# Editing a minibinder against an SsgA family regulator

The target is an SsgA family regulator of sporulation and cell division from Streptomycetaceae. The site combines a C-terminal helix, bearing both hydrophobic and charged side chains, with neighbouring loops and strands.

Target sequence: MDLITARTTMQLRTGVDTVVPVTAECSYSTADPFAVRCQFPGERDSVDWVFGRDLLARGLTAGCGDGDVHIAPADRQNVYIAVAGPNGVALLVASVSDLVDFLTRSYALVPKGTEGAHIDWDACIDRLLASPS

Starting 85-residue binder: SITVKEGILRNSGNKTLTIRLFLDENGKLVDVTAEGDDQEVADELAAFFFAEKAKDKSDEPDTKLIRKAFKKFAKKHPNYQLLNN

Predicted structure:
């Protein structure tokens, strides 16, 4: 199992004219080859979002979203990330270059279209069939 | 009695499918349902199971045909994976 991690500072909107910096820890694992995990600090515990690697890549150049996560360019250097949670929508501004660097590392590790080779279908099926009903 | 095994599949675009396998007391597949964000793909997943079941002549539990159906789906839709829980 190989793992790529990156830290990037994002600006979290907390009011009309107020933003605060937060550190996001983004990770990509060959064990979950279609997904990216971003961990954000919370009051008591960190908050994790899992979303498609290709969704993030598309969101850097064109607005796109799925379910709880929407990603759209803000300008040449920044992207908006909107995340819906139980307490409303969090809006963050993130660095395009940091996310491009992270994604480039992930695609160098597991090229697009080769993700399936990292999935052990027999193991996943065995767990499904052994699970409680 | 009928045992239900529920699986969730997710693709690279964060779309999901839910499949339910209905197994009898002998481990034989008696029904399959699938639903998801892309219903055409969900229907296709279920169709792989029905196609494998139609070929089945064994009295043994249906483990082998279930694997084959999933693997055929995976070959046609390489951007999906079966999740743990």
């Amino acid at each position: 199992m190989d793992l790529i991690t990156a830290r990037t500072t994002m600006q979290l909107r907390t009011g009309v004219d107020t933003v605060v910096p937060v550190t996001a820890e983004c990770s990509y694992s060959t064990a979950d080859p279609f997904a990216v995990r971003c961990q954000f600090p919370g009051e008591r515990d960190s908050v994790d979002w899992v979303f498609g690697r290709d969704l993030l890549a598309r969101g850097l150049t064109a607005g796109c979203g799925d379910g709880d996560v929407h990603i759209a360019p803000a300008d040449r250097q920044n992207v908006y990330i909107a995340v819906a949670g139980p307490n409303g929508v969090a809006l963050l501004v993130a660095s395009v270059s940091d996310l491009v660097d992270f994604l480039t590392r992930s695609y160098a590790l597991v090229p697009k279209g080769t993700e399936g080779a990292h999935i052990d279908w027999d193991a996943c099926i065995d767990r499904l069939l052994a699970s409680p009903s | 009695s009928i045992t239900v095994k529920e699986g969730i599949l997710r693709n690279s675009g964060n779309k999901t499918l839910t499949i339910r396998l209905f197994l009898d007391e002998n481990g034989k597949l008696v029904d399959v349902t699938a639903e998801g964000d892309d219903q055409e793909v969900a229907d296709e997943l279920a169709a792989f199971f029905f196609a494998e079941k139609a070929k089945d002549k064994s009295d043994e539990p249906d483990t082998k045909l279930i694997r084959k159906a999933f693997k055929k789906f995976a070959k046609k839709h390489p951007n999906y994976q079966l999740l743990n829980n």

All complexes described here are models, and every binding outcome is a prediction drawn from them rather than a measurement. Each round edits the template, the best design so far, and is compared with it.

## Round 1

The edit p.Asn84Pro replaces a binder loop residue that lies against target Arg127 and hydrogen bonds to it. Predicted binding is essentially unchanged, and the template stays. Proline only grazes Arg127, suggesting that the hydrogen bond is dispensable.

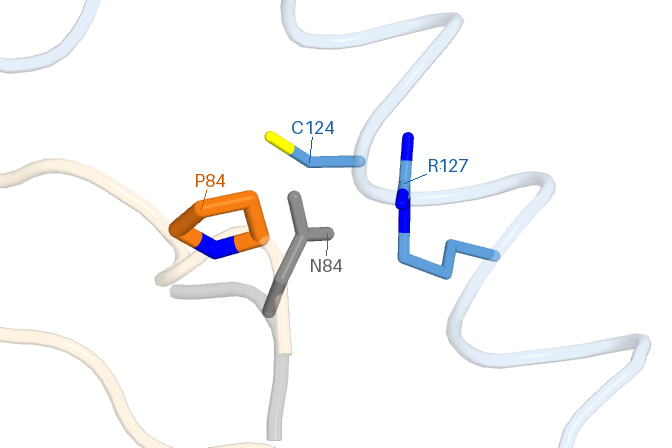
The p.Asn84Pro edit near target Cys124 and Arg127, with the old side chain gray, the new one orange and target residues blue. Each close-up shows one of several predicted models, with close polar atoms joined by dashes; only those that persist from model to model count as bonds in the text.

## Round 2

Binder Leu82, on strand 4, nestles against Trp121, Cys124 and Ile125 of the target helix. With p.Leu82Gln, the design is predicted to bind worse and is dropped. Glutamine leaves that patch and merely brushes target Asp32. Binder Ser12 gains a backbone hydrogen bond to target Gly52, but binder Leu9, Arg10 and Ser12 lose their hold on target Trp121, Asp32 and Phe34, respectively. A polar amide probably cannot replace leucine as a hydrophobic anchor.

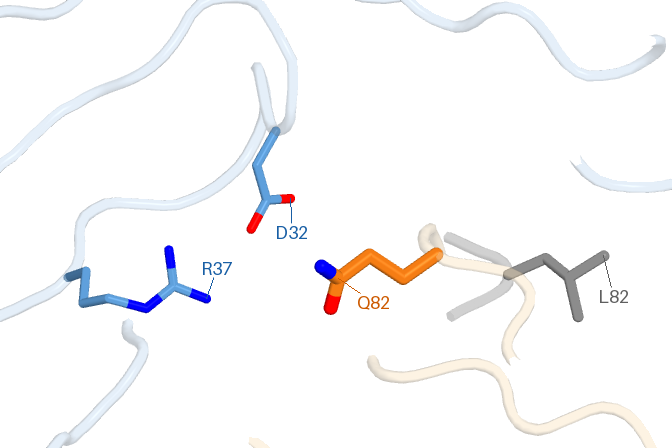
The p.Leu82Gln edit with target Asp32 and Arg37, the old binder superimposed on the new pose.

## Round 3

In p.Lys71His/p.Asn84Pro, the residues replaced are helix 2 Lys71, which forms a salt bridge with target Asp122, and Asn84, the partner of target Arg127. The pair scores level with the template in the prediction and is not kept. Histidine hydrogen bonds to Asp122, perhaps an adequate substitute for the ion pair, while proline skims target Cys124 and Arg127.

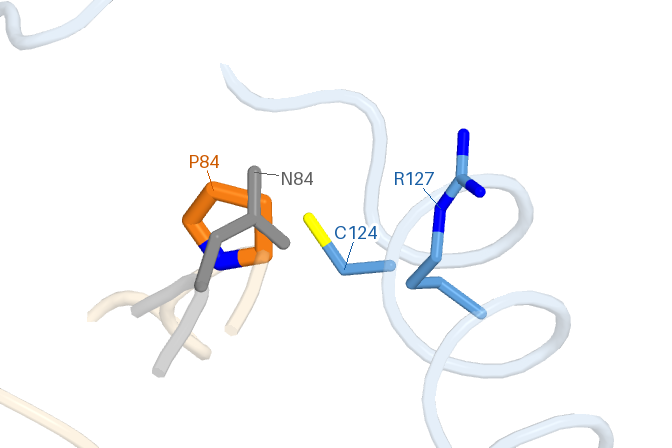
The p.Asn84Pro edit with target Cys124 and Arg127.

## Round 4

The edits p.Thr3Ile/p.Pro78Val alter the binder's fringe: strand 1 Thr3 grazes target Ser133, and loop Pro78 grazes target Phe34 and Gly116. The predicted effect is neutral, so the template stands. Isoleucine and valine remain marginal to Ser133 and Phe34, respectively, and presumably bury little surface.

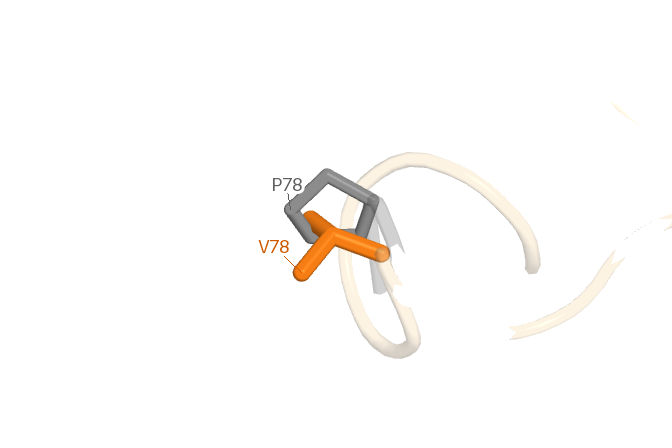
The p.Pro78Val edit, with no target residue close enough to be drawn.

## Round 5

Binder Val4, on strand 1, scarcely reaches target Ser133, whereas helix 2 Arg67 forms salt bridges with target Asp122 and Asp126 and rests on Ile125. After p.Val4Phe/p.Arg67Tyr, computed binding holds steady, and neither edit is adopted. Phenylalanine stays peripheral. Tyrosine lies against Asp122 and Ile125 and hydrogen bonds to Asp126, which may offset the lost charge pairing.

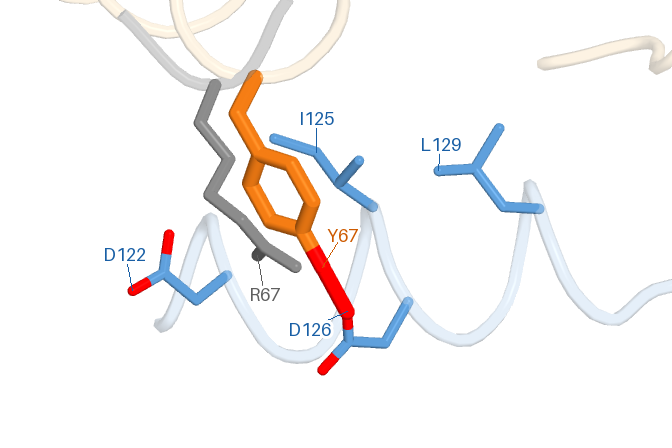
The p.Arg67Tyr edit with target Asp122, Ile125, Asp126 and Leu129.

## Round 6

The pair p.Leu9Phe/p.Gly13Gln changes a strand 1 leucine touching target Trp121 and a loop glycine just within reach of target Asp66. It comes out behind in the prediction and is discarded. Phenylalanine still meets Trp121, and glutamine brushes target Leu55, Arg58 and Asp66. Binder Leu82 gains target Leu128, but binder Phe70 loses Trp121 and Leu128, and the binder's Arg10 salt bridge breaks. Added bulk may unsettle the interface, though neither edit can be singled out.

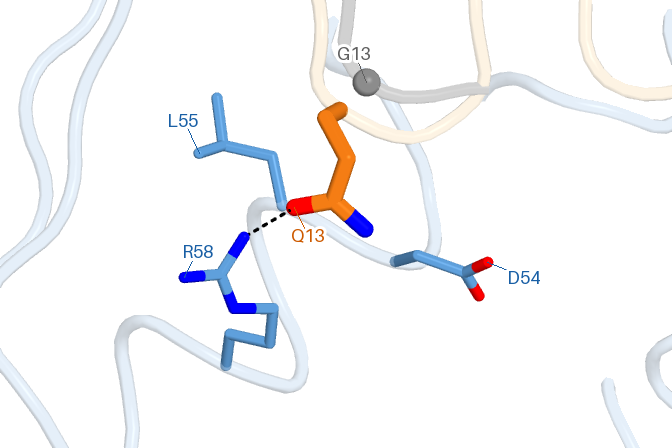
The p.Gly13Gln edit with target Asp54, Leu55 and Arg58.

## Round 7

On binder helix 2, p.Phe70Trp enlarges a ring seated against target Trp121, Ile125 and Leu128. Computed binding goes down, and phenylalanine stays. Tryptophan keeps Trp121 and Ile125 but misses Leu128. Contacts appear at target Val50 and Gly52, while binder Leu9, Asn79 and Gln81 lose target Trp121, Phe34 and Ile119, respectively. The larger indole seems to shift the binder out of a close fit.

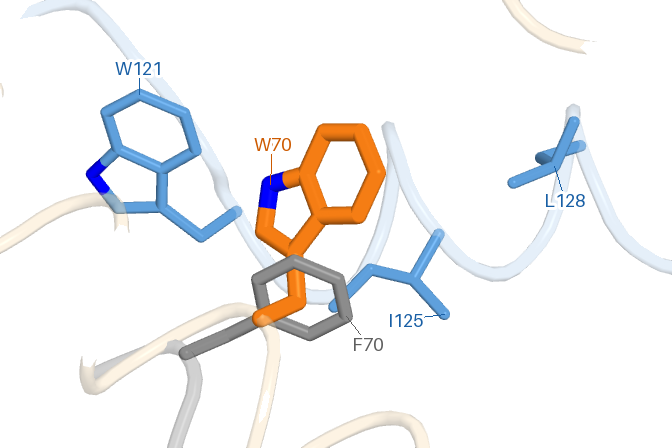
The p.Phe70Trp edit with target Trp121, Ile125 and Leu128.

## Round 8

Binder Lys15, on strand 2, makes a backbone hydrogen bond to target Asp66. The edit p.Lys15Arg makes no appreciable difference to predicted binding and is not retained. Arginine leans on Asp66 and forms a salt bridge, but such pairs often yield little once the cost of shedding water is paid.

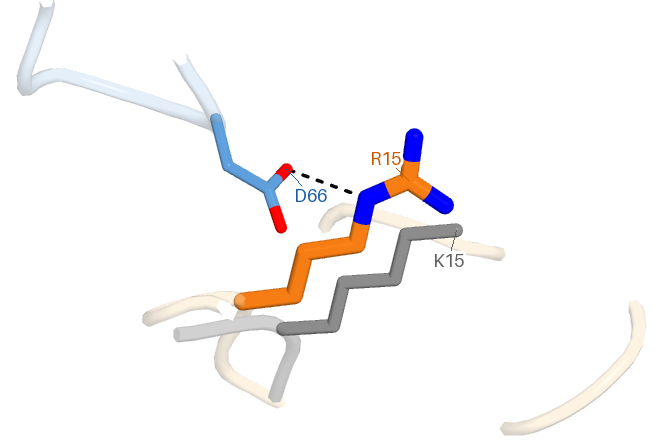
The p.Lys15Arg edit with target Asp66.

## Round 9

Also on strand 2, p.Asn14Val replaces a polar residue lying against target Phe51. This design is predicted to bind better and becomes the template. Valine touches both Val50 and Phe51 of the target, although binder Asn79 loses target Phe34. A nonpolar, β-branched side chain probably suits both the hydrophobic surface and the binder's own strand.

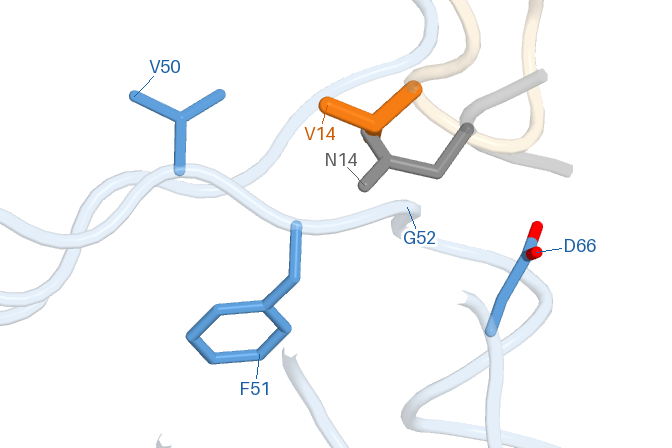
The p.Asn14Val edit with target Val50, Phe51, Gly52 and Asp66.

## Round 10

The edit p.Tyr80Gln removes a strand 4 ring that only skirts target Ile119 and Trp121. The prediction is a tie, leaving the template in place. Glutamine is similarly remote from both, and binder Asn79 regains target Phe34. The ring apparently contributes little to the interface.

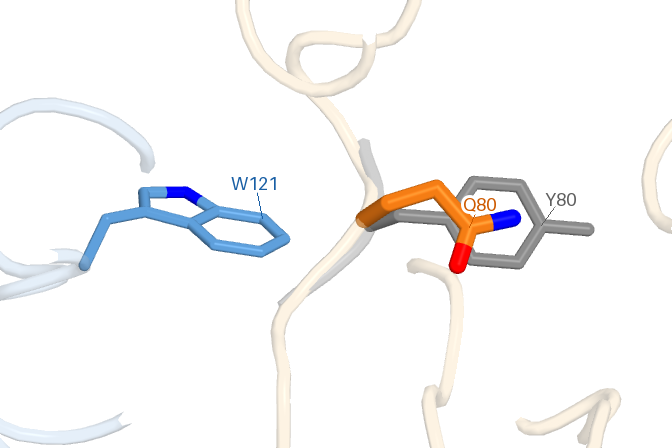
The p.Tyr80Gln edit with target Trp121.

## Round 11

In this template, binder Lys15 forms a salt bridge with target Asp66, and binder Ile66, on helix 2, contacts target Leu129. The predicted effect of p.Lys15Arg/p.Ile66Thr is negligible, and the pair is set aside. Arginine preserves the bridge. Threonine still reaches Leu129, now joined by binder Thr63, which may compensate for the smaller side chain.

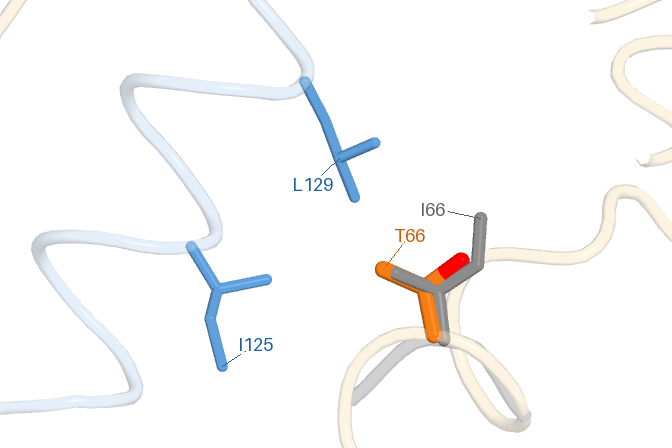
The p.Ile66Thr edit with target Ile125 and Leu129.

## Round 12

Binder Gln81, on strand 4, rests against target Ile119. With p.Gln81Tyr, computed binding goes up, and the edit is carried forward. Tyrosine keeps Ile119, spreads across target Asp32, Pro33 and Phe34, and hydrogen bonds to Asp32. Binder Val14 also gains target Ala35 and Gly52, and binder Arg10 settles against Asp32. A ring with a polar tip appears well matched to this partly hydrophobic, partly acidic loop.

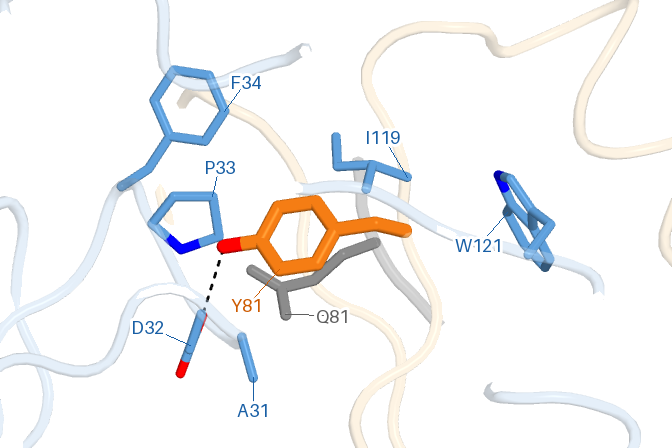
The p.Gln81Tyr edit with target Ala31, Asp32, Pro33, Phe34, Ile119 and Trp121.

## Round 13

The edits p.Ser12Asp/p.Tyr81Phe change a loop serine touching target Phe34 and the tyrosine that hydrogen bonds to target Asp32. The variant scores below the template in the prediction and is dropped. Aspartate still touches Phe34; phenylalanine keeps target Pro33, Phe34 and Ile119 but loses Asp32. Binder Leu9 also leaves target Trp121, while binder Asn84 gains target Cys124. The missing hydroxyl, a new negative charge near an acidic loop, or both could be responsible.

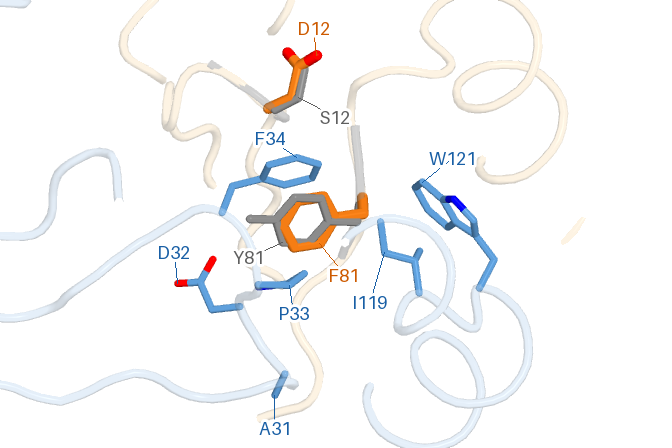
The p.Ser12Asp/p.Tyr81Phe edits with target Ala31, Asp32, Pro33, Phe34, Ile119 and Trp121.

## Round 14

Binder Val14 now sits among target Phe34, Ala35, Phe51 and Gly52, and p.Val14Gly removes its side chain. The predicted effect is negative, so valine remains. Glycine makes only glancing contact with target Val50, Phe51 and Gly52. Binder Tyr81 gains a hydrogen bond to the Phe34 backbone, and binder Arg10 loosens against target Asp32. The likely costs are an unfilled hydrophobic space and a floppier strand.

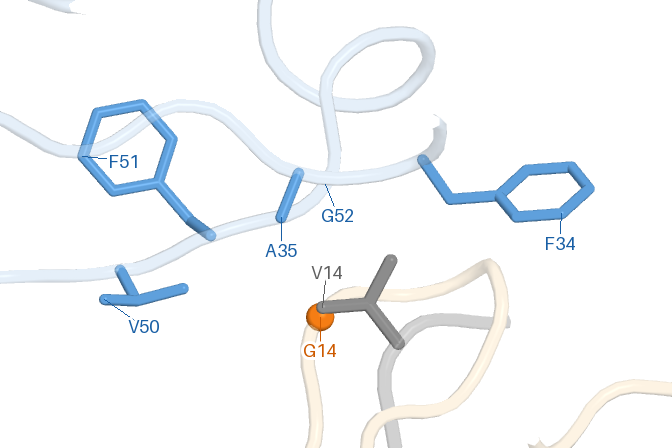
The p.Val14Gly edit with target Phe34, Ala35, Val50, Phe51 and Gly52.

## Round 15

Both edits in p.Gly13Tyr/p.Asn84Pro fall in binder loops, where Gly13 grazes target Asp66 and Asn84 hydrogen bonds to target Arg127. The pair comes out ahead in the prediction and becomes the template. Proline now fits against target Ala31, Cys124 and Arg127, tyrosine only brushes Asp66, and binder Arg10 loosens against target Asp32. Proline's broader contact may help, but it was neutral alone in round 1 and tyrosine is never tested alone, so the credit cannot be assigned.

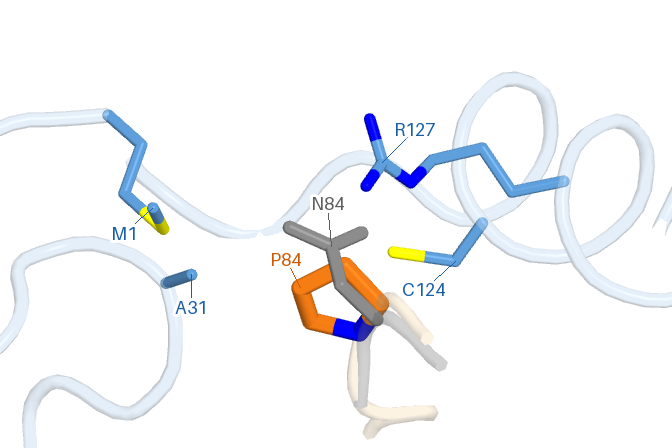
The p.Asn84Pro edit with target Met1, Ala31, Cys124 and Arg127.

## Round 16

The edit p.Val14Leu lengthens the strand 2 side chain lodged against target Phe34, Ala35, Phe51 and Gly52. The design is predicted to bind worse, and the template is kept. Leucine touches the same residues, so its own contacts do not explain the result. Binder Arg10 moves back against target Asp32, while binder Lys15 loses its salt bridge to target Asp66. Leucine's extra length or lack of β-branching may disturb the strand.

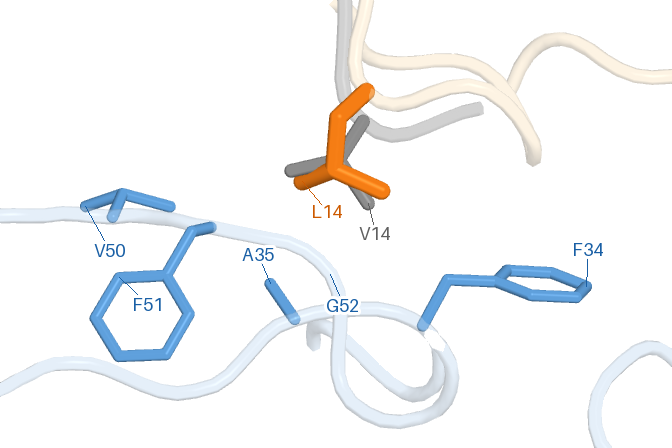
The p.Val14Leu edit with target Phe34, Ala35, Val50, Phe51 and Gly52.

## The final design and what the target favors

The overall best is the round 15 design, carrying p.Gly13Tyr/p.Asn14Val/p.Gln81Tyr/p.Asn84Pro. It is predicted to bind far better than the starting binder, with a confidently modelled interface.

Final binder: SITVKEGILRNSYVKTLTIRLFLDENGKLVDVTAEGDDQEVADELAAFFFAEKAKDKSDEPDTKLIRKAFKKFAKKHPNYYLLPN

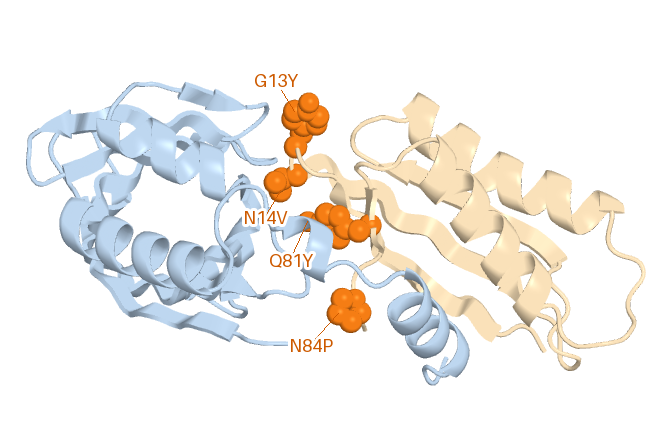
The final complex, with the target pale blue, the binder pale orange and side chains that differ from the start as orange spheres.

The predictions favor close hydrophobic cover of the target helix. Binder Phe70 and Leu82, supported by Leu9 and Ala74, engage the patch formed by target Trp121, Cys124, Ile125 and Leu128. Beside it, binder position 14 favors compact, branched valine against target Phe34, Ala35, Phe51 and Gly52, and position 81 favors tyrosine, spanning target Asp32 to Phe34 and Ile119. Tyr13 and Pro84 of the binder are supported only as a pair.

Around this core, binder Arg10, Lys15, Arg67 and Lys71 pair with target aspartates, although positions 67 and 71 also tolerate hydrogen-bonding replacements. Changes at binder positions 3, 4, 15, 66, 78 and 80 bring no predicted gain.

The predictions argue against polar glutamine at binder position 82, bulkier tryptophan at 70, and asparagine, glycine or leucine at 14. They also disfavor the combinations p.Leu9Phe/p.Gly13Gln and p.Ser12Asp/p.Tyr81Phe.